Editing an antibody Fv against ferrous iron transport protein A

The target was ferrous iron transport protein A from Eubacteriales, a small protein associated with bacterial iron uptake.

Target sequence: MERLVSLSGLKTGESAMITELLAQGAMYARLLDLGFTCGSRVCCLFSSALGNPRAYWVRGTVIALRHADAELVLCEAQPGEPEGEA

Starting Fv: VH: QVQLQQSAAELARPGASVKMSCKASGYTSTSQYIHWVKQRPGQGLEWIGYILIYLGRTEYNQNFKDKTTLTADKSSSTAYMQLNSLTSEDSAVYYCARFDDQEGTSYWGQGTLVTVSA VL: DIVLTQSPASLAVSLGQRATISCRASESLDVGDTIFLNWFQQTPGQPPKLLIYGASNLQSGVPARFSGSGSGTDFSLNIHPMEEDDTAMYFCQQVYDDRYTFGGGTKLEIK

This is the structural model for those sequences.
Amino acid sequence: MERLVSLSGLKTGESAMITELLAQGAMYARLLDLGFTCGSRVCCLFSSALGNPRAYWVRGTVIALRHADAELVLCEAQPGEPEGEA
Amino acid sequence: QVQLQQSAAELARPGASVKMSCKASGYTSTSQYIHWVKQRPGQGLEWIGYILIYLGRTEYNQNFKDKTTLTADKSSSTAYMQLNSLTSEDSAVYYCARFDDQEGTSYWGQGTLVTVSA
Amino acid sequence: DIVLTQSPASLAVSLGQRATISCRASESLDVGDTIFLNWFQQTPGQPPKLLIYGASNLQSGVPARFSGSGSGTDFSLNIHPMEEDDTAMYFCQQVYDDRYTFGGGTKLEIK
Repeated sequence: MERLVSLSGLKTGESAMITELLAQGAMYARLLDLGFTCGSRVCCLFSSALGNPRAYWVRGTVIALRHADAELVLCEAQPGEPEGEA
Repeated sequence: QVQLQQSAAELARPGASVKMSCKASGYTSTSQYIHWVKQRPGQGLEWIGYILIYLGRTEYNQNFKDKTTLTADKSSSTAYMQLNSLTSEDSAVYYCARFDDQEGTSYWGQGTLVTVSA
Repeated sequence: DIVLTQSPASLAVSLGQRATISCRASESLDVGDTIFLNWFQQTPGQPPKLLIYGASNLQSGVPARFSGSGSGTDFSLNIHPMEEDDTAMYFCQQVYDDRYTFGGGTKLEIK
């Protein structure tokens, strides 16, 4: 698969499928508790120009992550998802 | 099967630099943290730092920030550690290791011996 | 950085008796019910070997005479009964943050 991106690379409105958490230790456990699990769909709701904070829709909730934390969520891009195509 | 293969022993003079390698093979994922650990003869284990190969992201023990540089080559799954400005205190075995705390396993390289002598 | 203080630095124990090694962390290693502390054994000339993860979970293939306990900042490794093969160095390791530091180590010998 050549379409792996970190969650921090999603622009506002883009979606992806989580494939792997790159975090270790307590951060790994915290990301799982927040709903960032392998196979879950995530959508970027807000990405500021400065890269912090970032807001994501995952498993029915809105979660804010810092850029450094979002960097550790590896995703597969969803290039075929329609986005209001009329 | 995960394996970590380290480069050969190094003999160096004070003030020089050495660069050693740690090649990961077998089981690979993008969550490849390679940790580096120093052990002088008969002494304890000192955590030096890590590199996350996929991102090139590093963290260092404060005591090693000025001594070490961690780099990686993602295409070959190889991590590197450079030791600068060598002194006799740098004579040690240096391990690379991967820790999988979710499965309760650890994988260690065989160690690279660095000997610093005049 | 999280500091791990092991004690004692050296311990001699008679065959069949109990060896107890302690490890104190400078901050809590707990997140909920999960504890981010490991114990390693190292025999001369070998890399360290994982004995216990999560403070109390025995690694596969490790004899039941090894046990770990503790939470928060205070942890112990117990070996009972002490056997000849248990002569080694023992290290605690925190894996709470991404800076996987070790305790200073304990040399365990037969008395």

The site included a loop from Leu22 to Gly25, helical residues around Tyr28 and Glu71, and strand residues such as Glu20 and Leu74. Binder residues carry H: for the heavy chain or L: for the light, and target residues have no prefix. Numbering is sequential along each chain, with no antibody scheme. All structures and outcomes came from computer prediction, and none was measured.

Trial 1. When H:L55Y and H:D101F were applied to the starting design, predicted binding stayed about the same, and neither was kept. In CDR-H2, H:Tyr55 retained the leucine's contacts with Leu22 and Glu71 and added a hydrogen bond to the Glu71 backbone. In CDR-H3, H:Phe101 lost the aspartate's bond to the Gly25 backbone, while H:Thr30 left Leu74. Gains and losses may have cancelled.

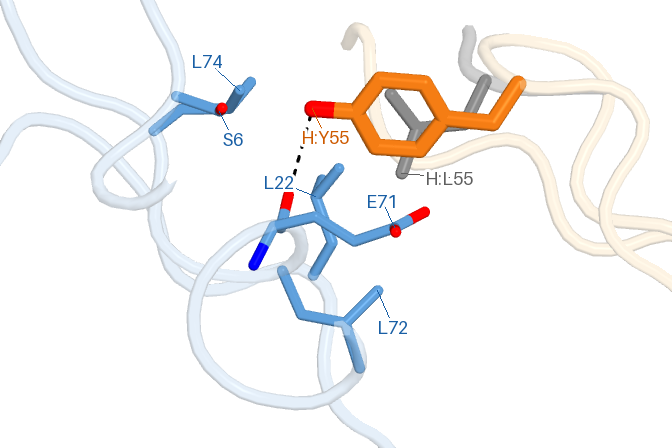
H:L55Y near Leu22 and Glu71, with the old side chain gray, the new one orange and target residues blue. In every panel, a dashed line is a polar contact in that particular model; the discussion ignores those that don't recur across predictions.

Trial 2. According to the prediction, L:Y96W made the binder far worse at holding the target. L:Tyr96 in CDR-L3 had rested against Ala26, with a hydrogen bond between their backbones. The variant could not be placed reliably, perhaps because the larger ring disturbed this close approach.

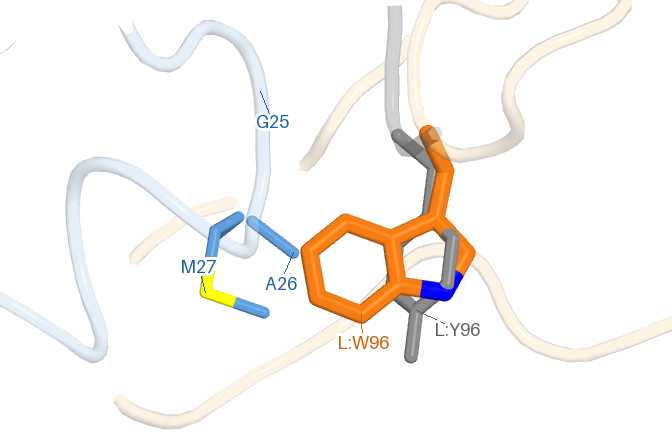
L:Y96W laid onto the earlier pose, near Gly25, Ala26 and Met27.

Trial 3. For H:D101S with H:Q102R, the computed verdict was far better, and the variant became the running best. The aspartate's bond to Gly25 and the glutamine's contact with Tyr28 both disappeared, and neither replacement touched the target steadily. The contacts therefore did not explain the gain, and neither edit could be credited alone.

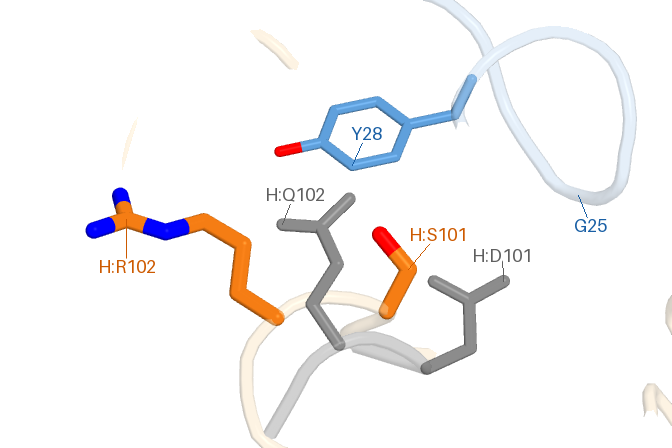
H:D101S and H:Q102R near Gly25 and Tyr28.

Trial 4. With L:F36Y, contact with the target was expected to remain about as strong, and the edit was not kept. Both rings lay against Gly25 and Ala26, and the added hydroxyl made no hydrogen bond to the target. Nearby in CDR-L1, L:Val31 lost touch with Ala26.

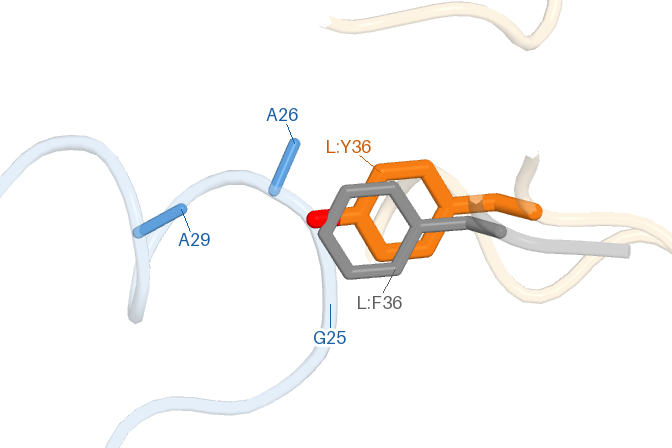
L:F36Y near Gly25, Ala26 and Ala29.

Trial 5. The prediction for H:Y33M was a far weaker hold, with no dependable binding arrangement. H:Tyr33 in CDR-H1 had hydrogen-bonded to the Leu22 backbone while lying against Leu22 and Gln24. Methionine has neither a hydroxyl nor a rigid ring, and both probably mattered.

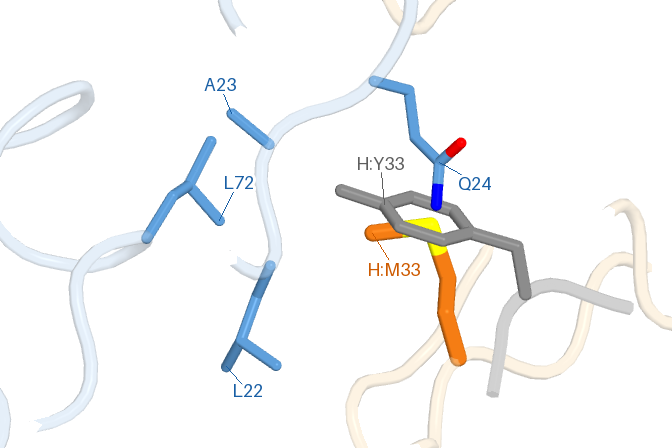
H:Y33M near Leu22, Ala23 and Gln24.

Trial 6. H:R57V was judged far worse in predicted binding. H:Arg57 in CDR-H2 had formed a salt bridge with Glu71, bonded to the Ala68 backbone and leaned on Leu72. Short, uncharged valine only grazed Glu71, and H:Leu55 lost that residue too. The position apparently needed reach and positive charge.

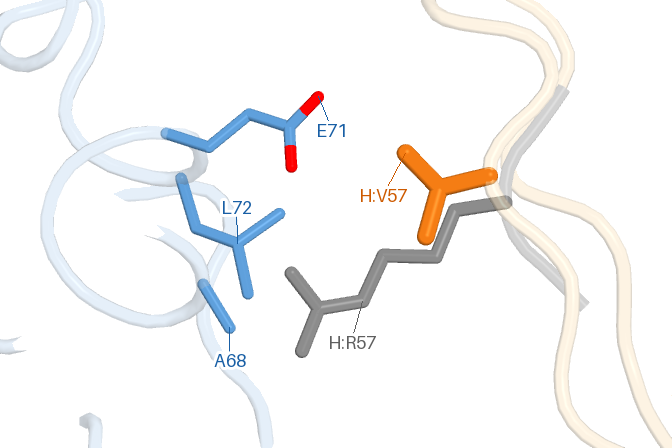
H:R57V near Ala68, Glu71 and Leu72.

Trial 7. When H:L55R and H:R57V were combined, the modelled interaction weakened greatly and its geometry became uncertain. H:Leu55 had touched Leu22 and Glu71, but an arginine there did not make up for the one removed from position 57.

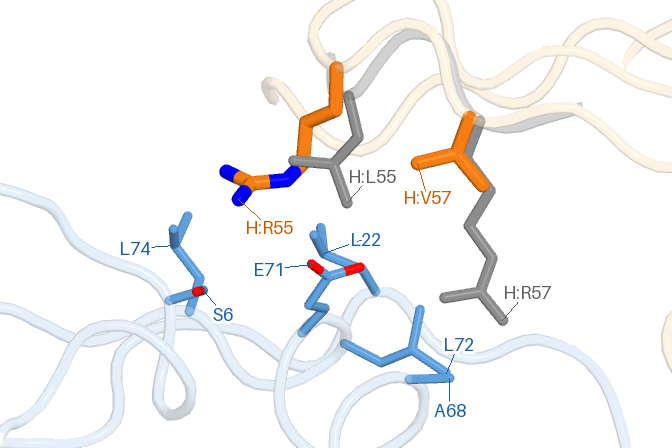
H:L55R and H:R57V near Leu22, Ala68, Glu71 and Leu72.

Trial 8. According to the prediction, H:Y33I with H:L55D left the binder far worse at holding the target, without a trustworthy pose. Isoleucine could not supply the tyrosine's bond to Leu22, and aspartate put a negative charge where leucine had met Glu71. Either could have been responsible.

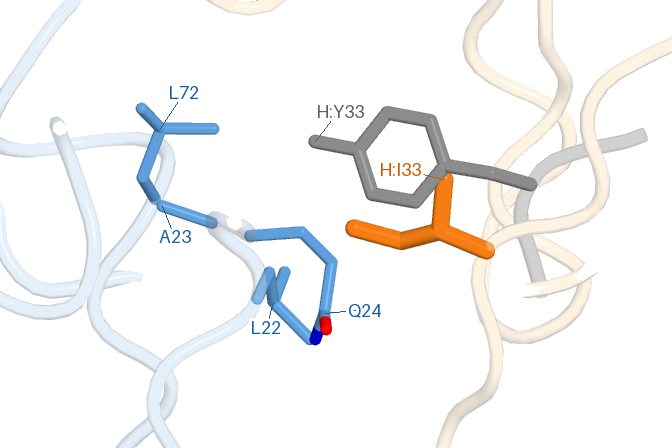
H:Y33I near Leu22, Ala23 and Gln24.

Trial 9. For H:L52V, the computed verdict was worse. H:Leu52 in CDR-H2 had reached Leu22, whereas valine, one carbon shorter, made no lasting contact. H:Tyr54 also lost Leu74, suggesting that the leucine helped seat the loop.

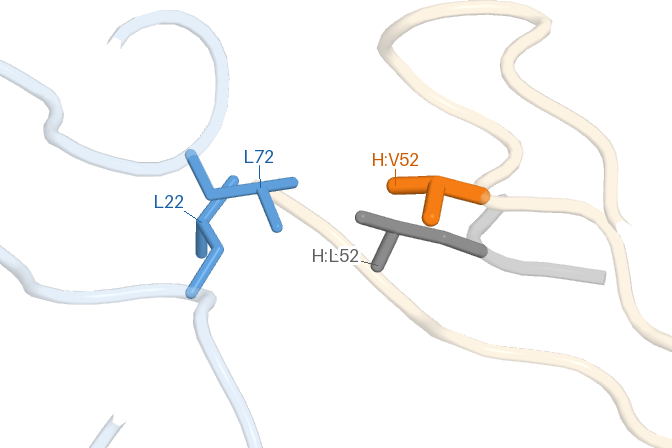
H:L52V near Leu22 and Leu72.

Trial 10. With H:L55Y and L:F36I, binding was expected to weaken sharply, and no reliable complex emerged. The original residues had touched Leu22 and Glu71, and Gly25 and Ala26, respectively. Since H:Tyr55 had been tolerated in trial 1, loss of the light-chain ring was the likelier cause, though it was not isolated.

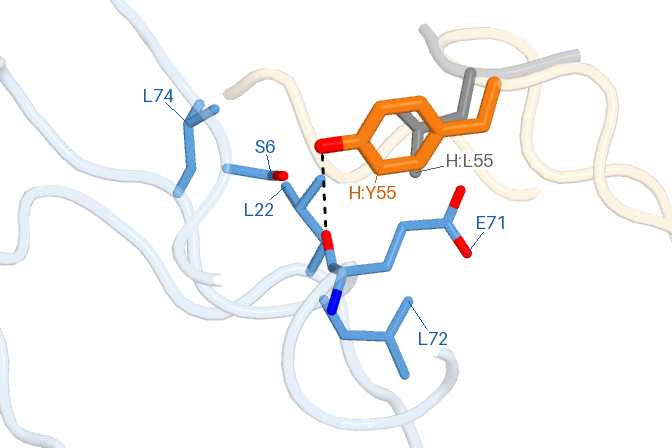
H:L55Y near Leu22, Glu71 and Leu72.

Trial 11. The prediction for L:V31F was a better hold, and it joined the running best. Valine had reached only Ala26, while phenylalanine extended along the target helix to Ala29 and Arg30. The broader ring probably buried more nonpolar surface.

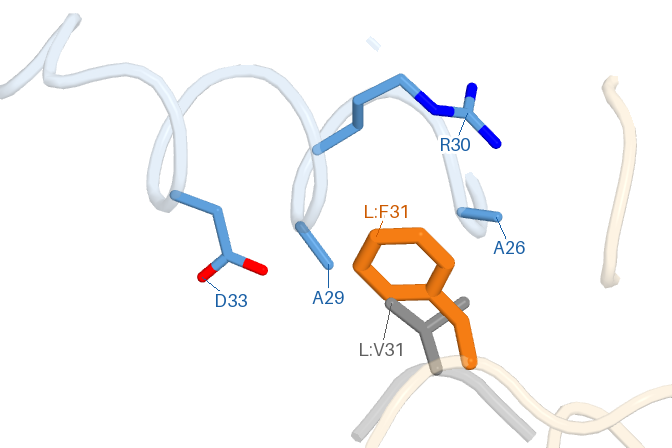
L:V31F near Ala26, Ala29, Arg30 and Asp33.

Trial 12. L:F36Y, now applied alongside L:Phe31, was judged far worse in predicted binding. The phenylalanine at position 36 had covered Gly25 and Ala26, but the variant's placement was too uncertain to show what changed. The same edit had been neutral in trial 4, so its effect seemed to depend on the surrounding sequence.

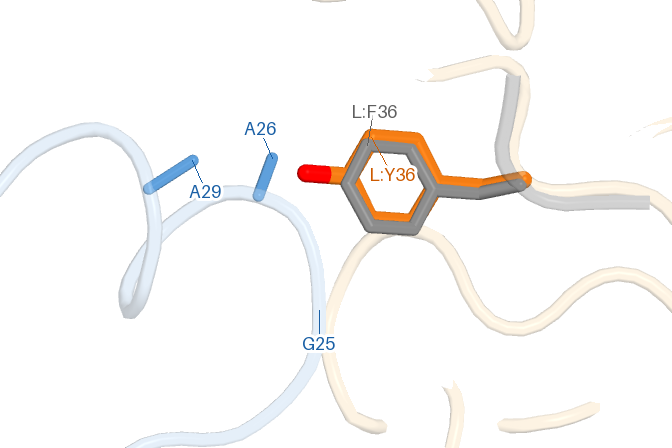
L:F36Y laid onto the earlier pose, near Gly25, Ala26 and Ala29.

Trial 13. When L:V95I was applied, predicted binding was essentially unchanged, and the running best stood. Either side chain at this CDR-L3 position only brushed Gly25, so the extra carbon seemed to have little to engage.

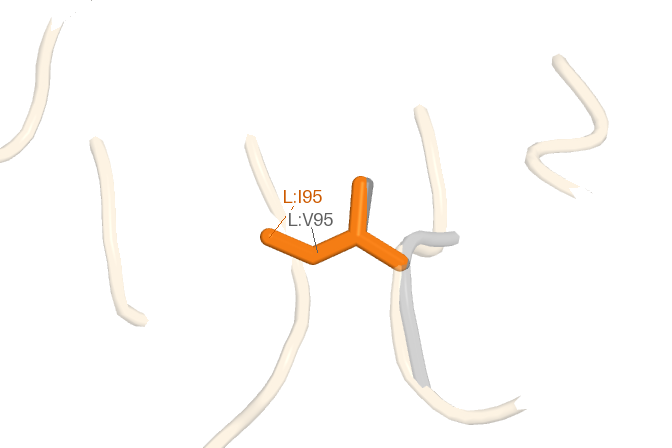
L:V95I, with no target residue close enough to be drawn.

Trial 14. According to the prediction, H:Y33N, H:L52K and H:Y54M together made the hold far worse. H:Asn33 bonded to Gln24 but gave up Leu22. H:Lys52 traded nonpolar contact with Leu22 for a bond to its backbone and contact with Leu72. H:Met54 lost the tyrosine's contact with Leu74, while H:Ser31 gained a bond to Glu20. The new polar contacts apparently could not replace the lost hydrophobic ones.

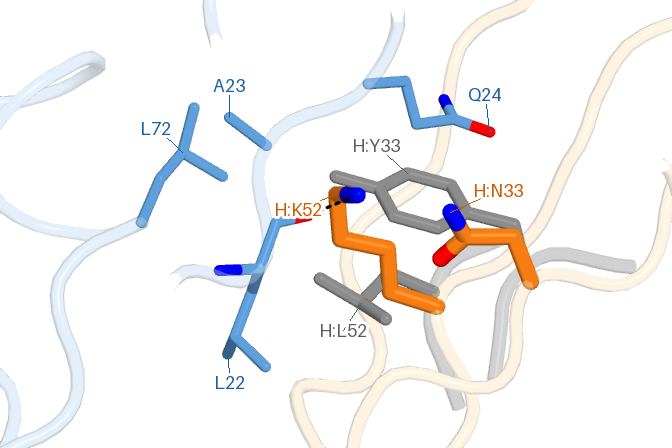
H:Y33N and H:L52K near Leu22, Gln24 and Leu72.

Trial 15. For H:T30R, H:E103T and L:F36Y, the computed verdict was better, and all three were carried forward. In CDR-H1, H:Thr30 had hydrogen-bonded to Glu20. Arginine formed salt bridges with Glu2 and Glu20, bonded to Glu20 through its backbone, and lay against Leu4 and Leu74. Position 103 made no steady contact before or after, and L:Tyr36 kept Gly25 and Ala26 despite the result of trial 12. The arginine was a plausible source of the gain, but was not tested alone.

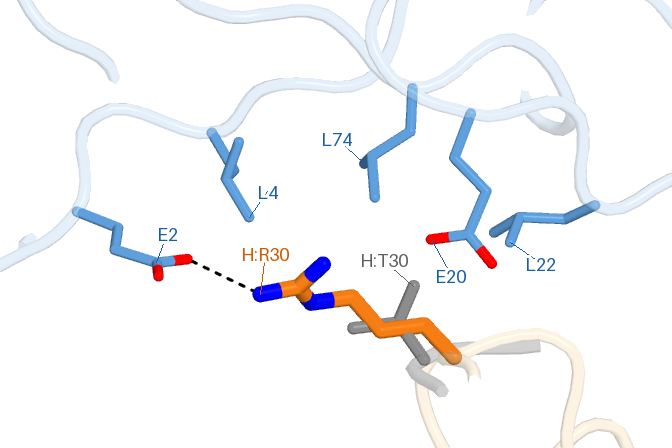
H:T30R near Glu2, Leu4, Glu20 and Leu74.

Trial 16. With H:R102F and L:Y36I, binding was expected to weaken greatly. H:Arg102 had by now formed a hydrogen bond with Tyr28, and phenylalanine touched that residue without the bond. L:Ile36 lost Gly25 and Ala26, L:Tyr96 lost Ala26, and H:Leu52 lost Leu22. New contacts from H:Ser31 and H:Tyr54 to Leu22, and from H:Tyr33 to Ala23, did not compensate. As in trial 10, removing the ring at light-chain position 36 was a possible cause.

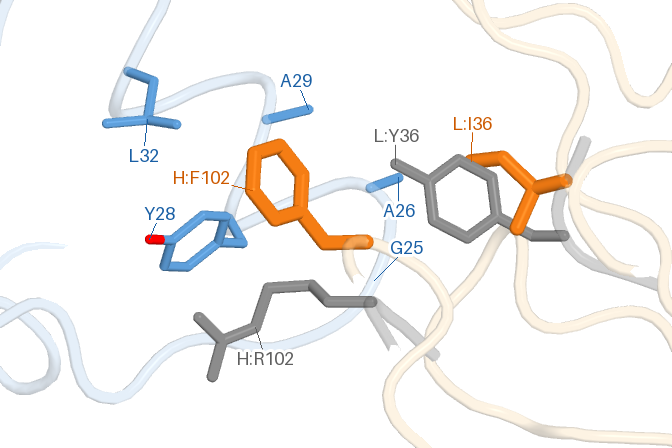
H:R102F and L:Y36I near Gly25, Ala26 and Tyr28.

The best design was that of trial 15, carrying H:T30R, H:D101S, H:Q102R, H:E103T, L:V31F and L:F36Y. It was predicted to bind far better than the start, with a confidently modelled interface.

Final Fv: VH: QVQLQQSAAELARPGASVKMSCKASGYTSRSQYIHWVKQRPGQGLEWIGYILIYLGRTEYNQNFKDKTTLTADKSSSTAYMQLNSLTSEDSAVYYCARFDSRTGTSYWGQGTLVTVSA VL: DIVLTQSPASLAVSLGQRATISCRASESLDFGDTIYLNWFQQTPGQPPKLLIYGASNLQSGVPARFSGSGSGTDFSLNIHPMEEDDTAMYFCQQVYDDRYTFGGGTKLEIK

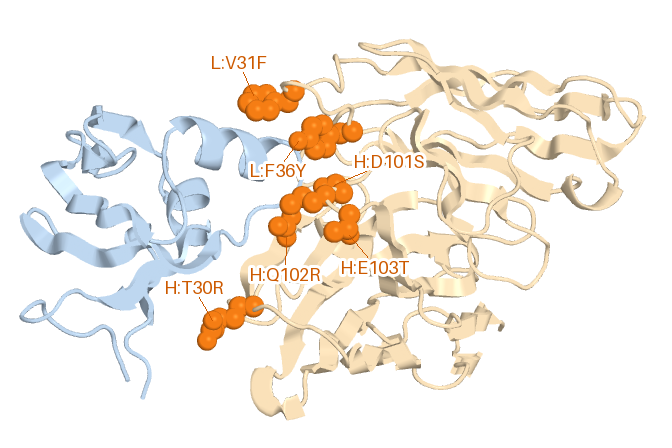
The final complex, with the target pale blue, the binder pale orange and changed side chains as orange spheres.

The predictions favored a hydrophobic centre flanked by positive charges. H:Tyr33, H:Leu52 and H:Leu55 gathered around Leu22, with the tyrosine also bonding to its backbone. H:Tyr54 covered Leu74, and H:His35 and L:Tyr100 hydrogen-bonded to Gln24. Arginine suited the acidic patches, with H:Arg57 at Glu71 and, less certainly, H:Arg30 at Glu2 and Glu20. H:Ser101 and H:Arg102 were favored as a pair, near Tyr28. The surface from Gly25 to the target's Arg30 suited the aromatic rings of L:Phe31, L:Tyr96 and phenylalanine or, depending on context, tyrosine at light-chain position 36.

The predictions argued against replacing H:Tyr33, shortening H:Leu52, removing H:Arg57 or enlarging L:Tyr96 to tryptophan. Charged residues at heavy-chain position 55 and isoleucine at light-chain position 36 also fared poorly, although only in combination with other edits.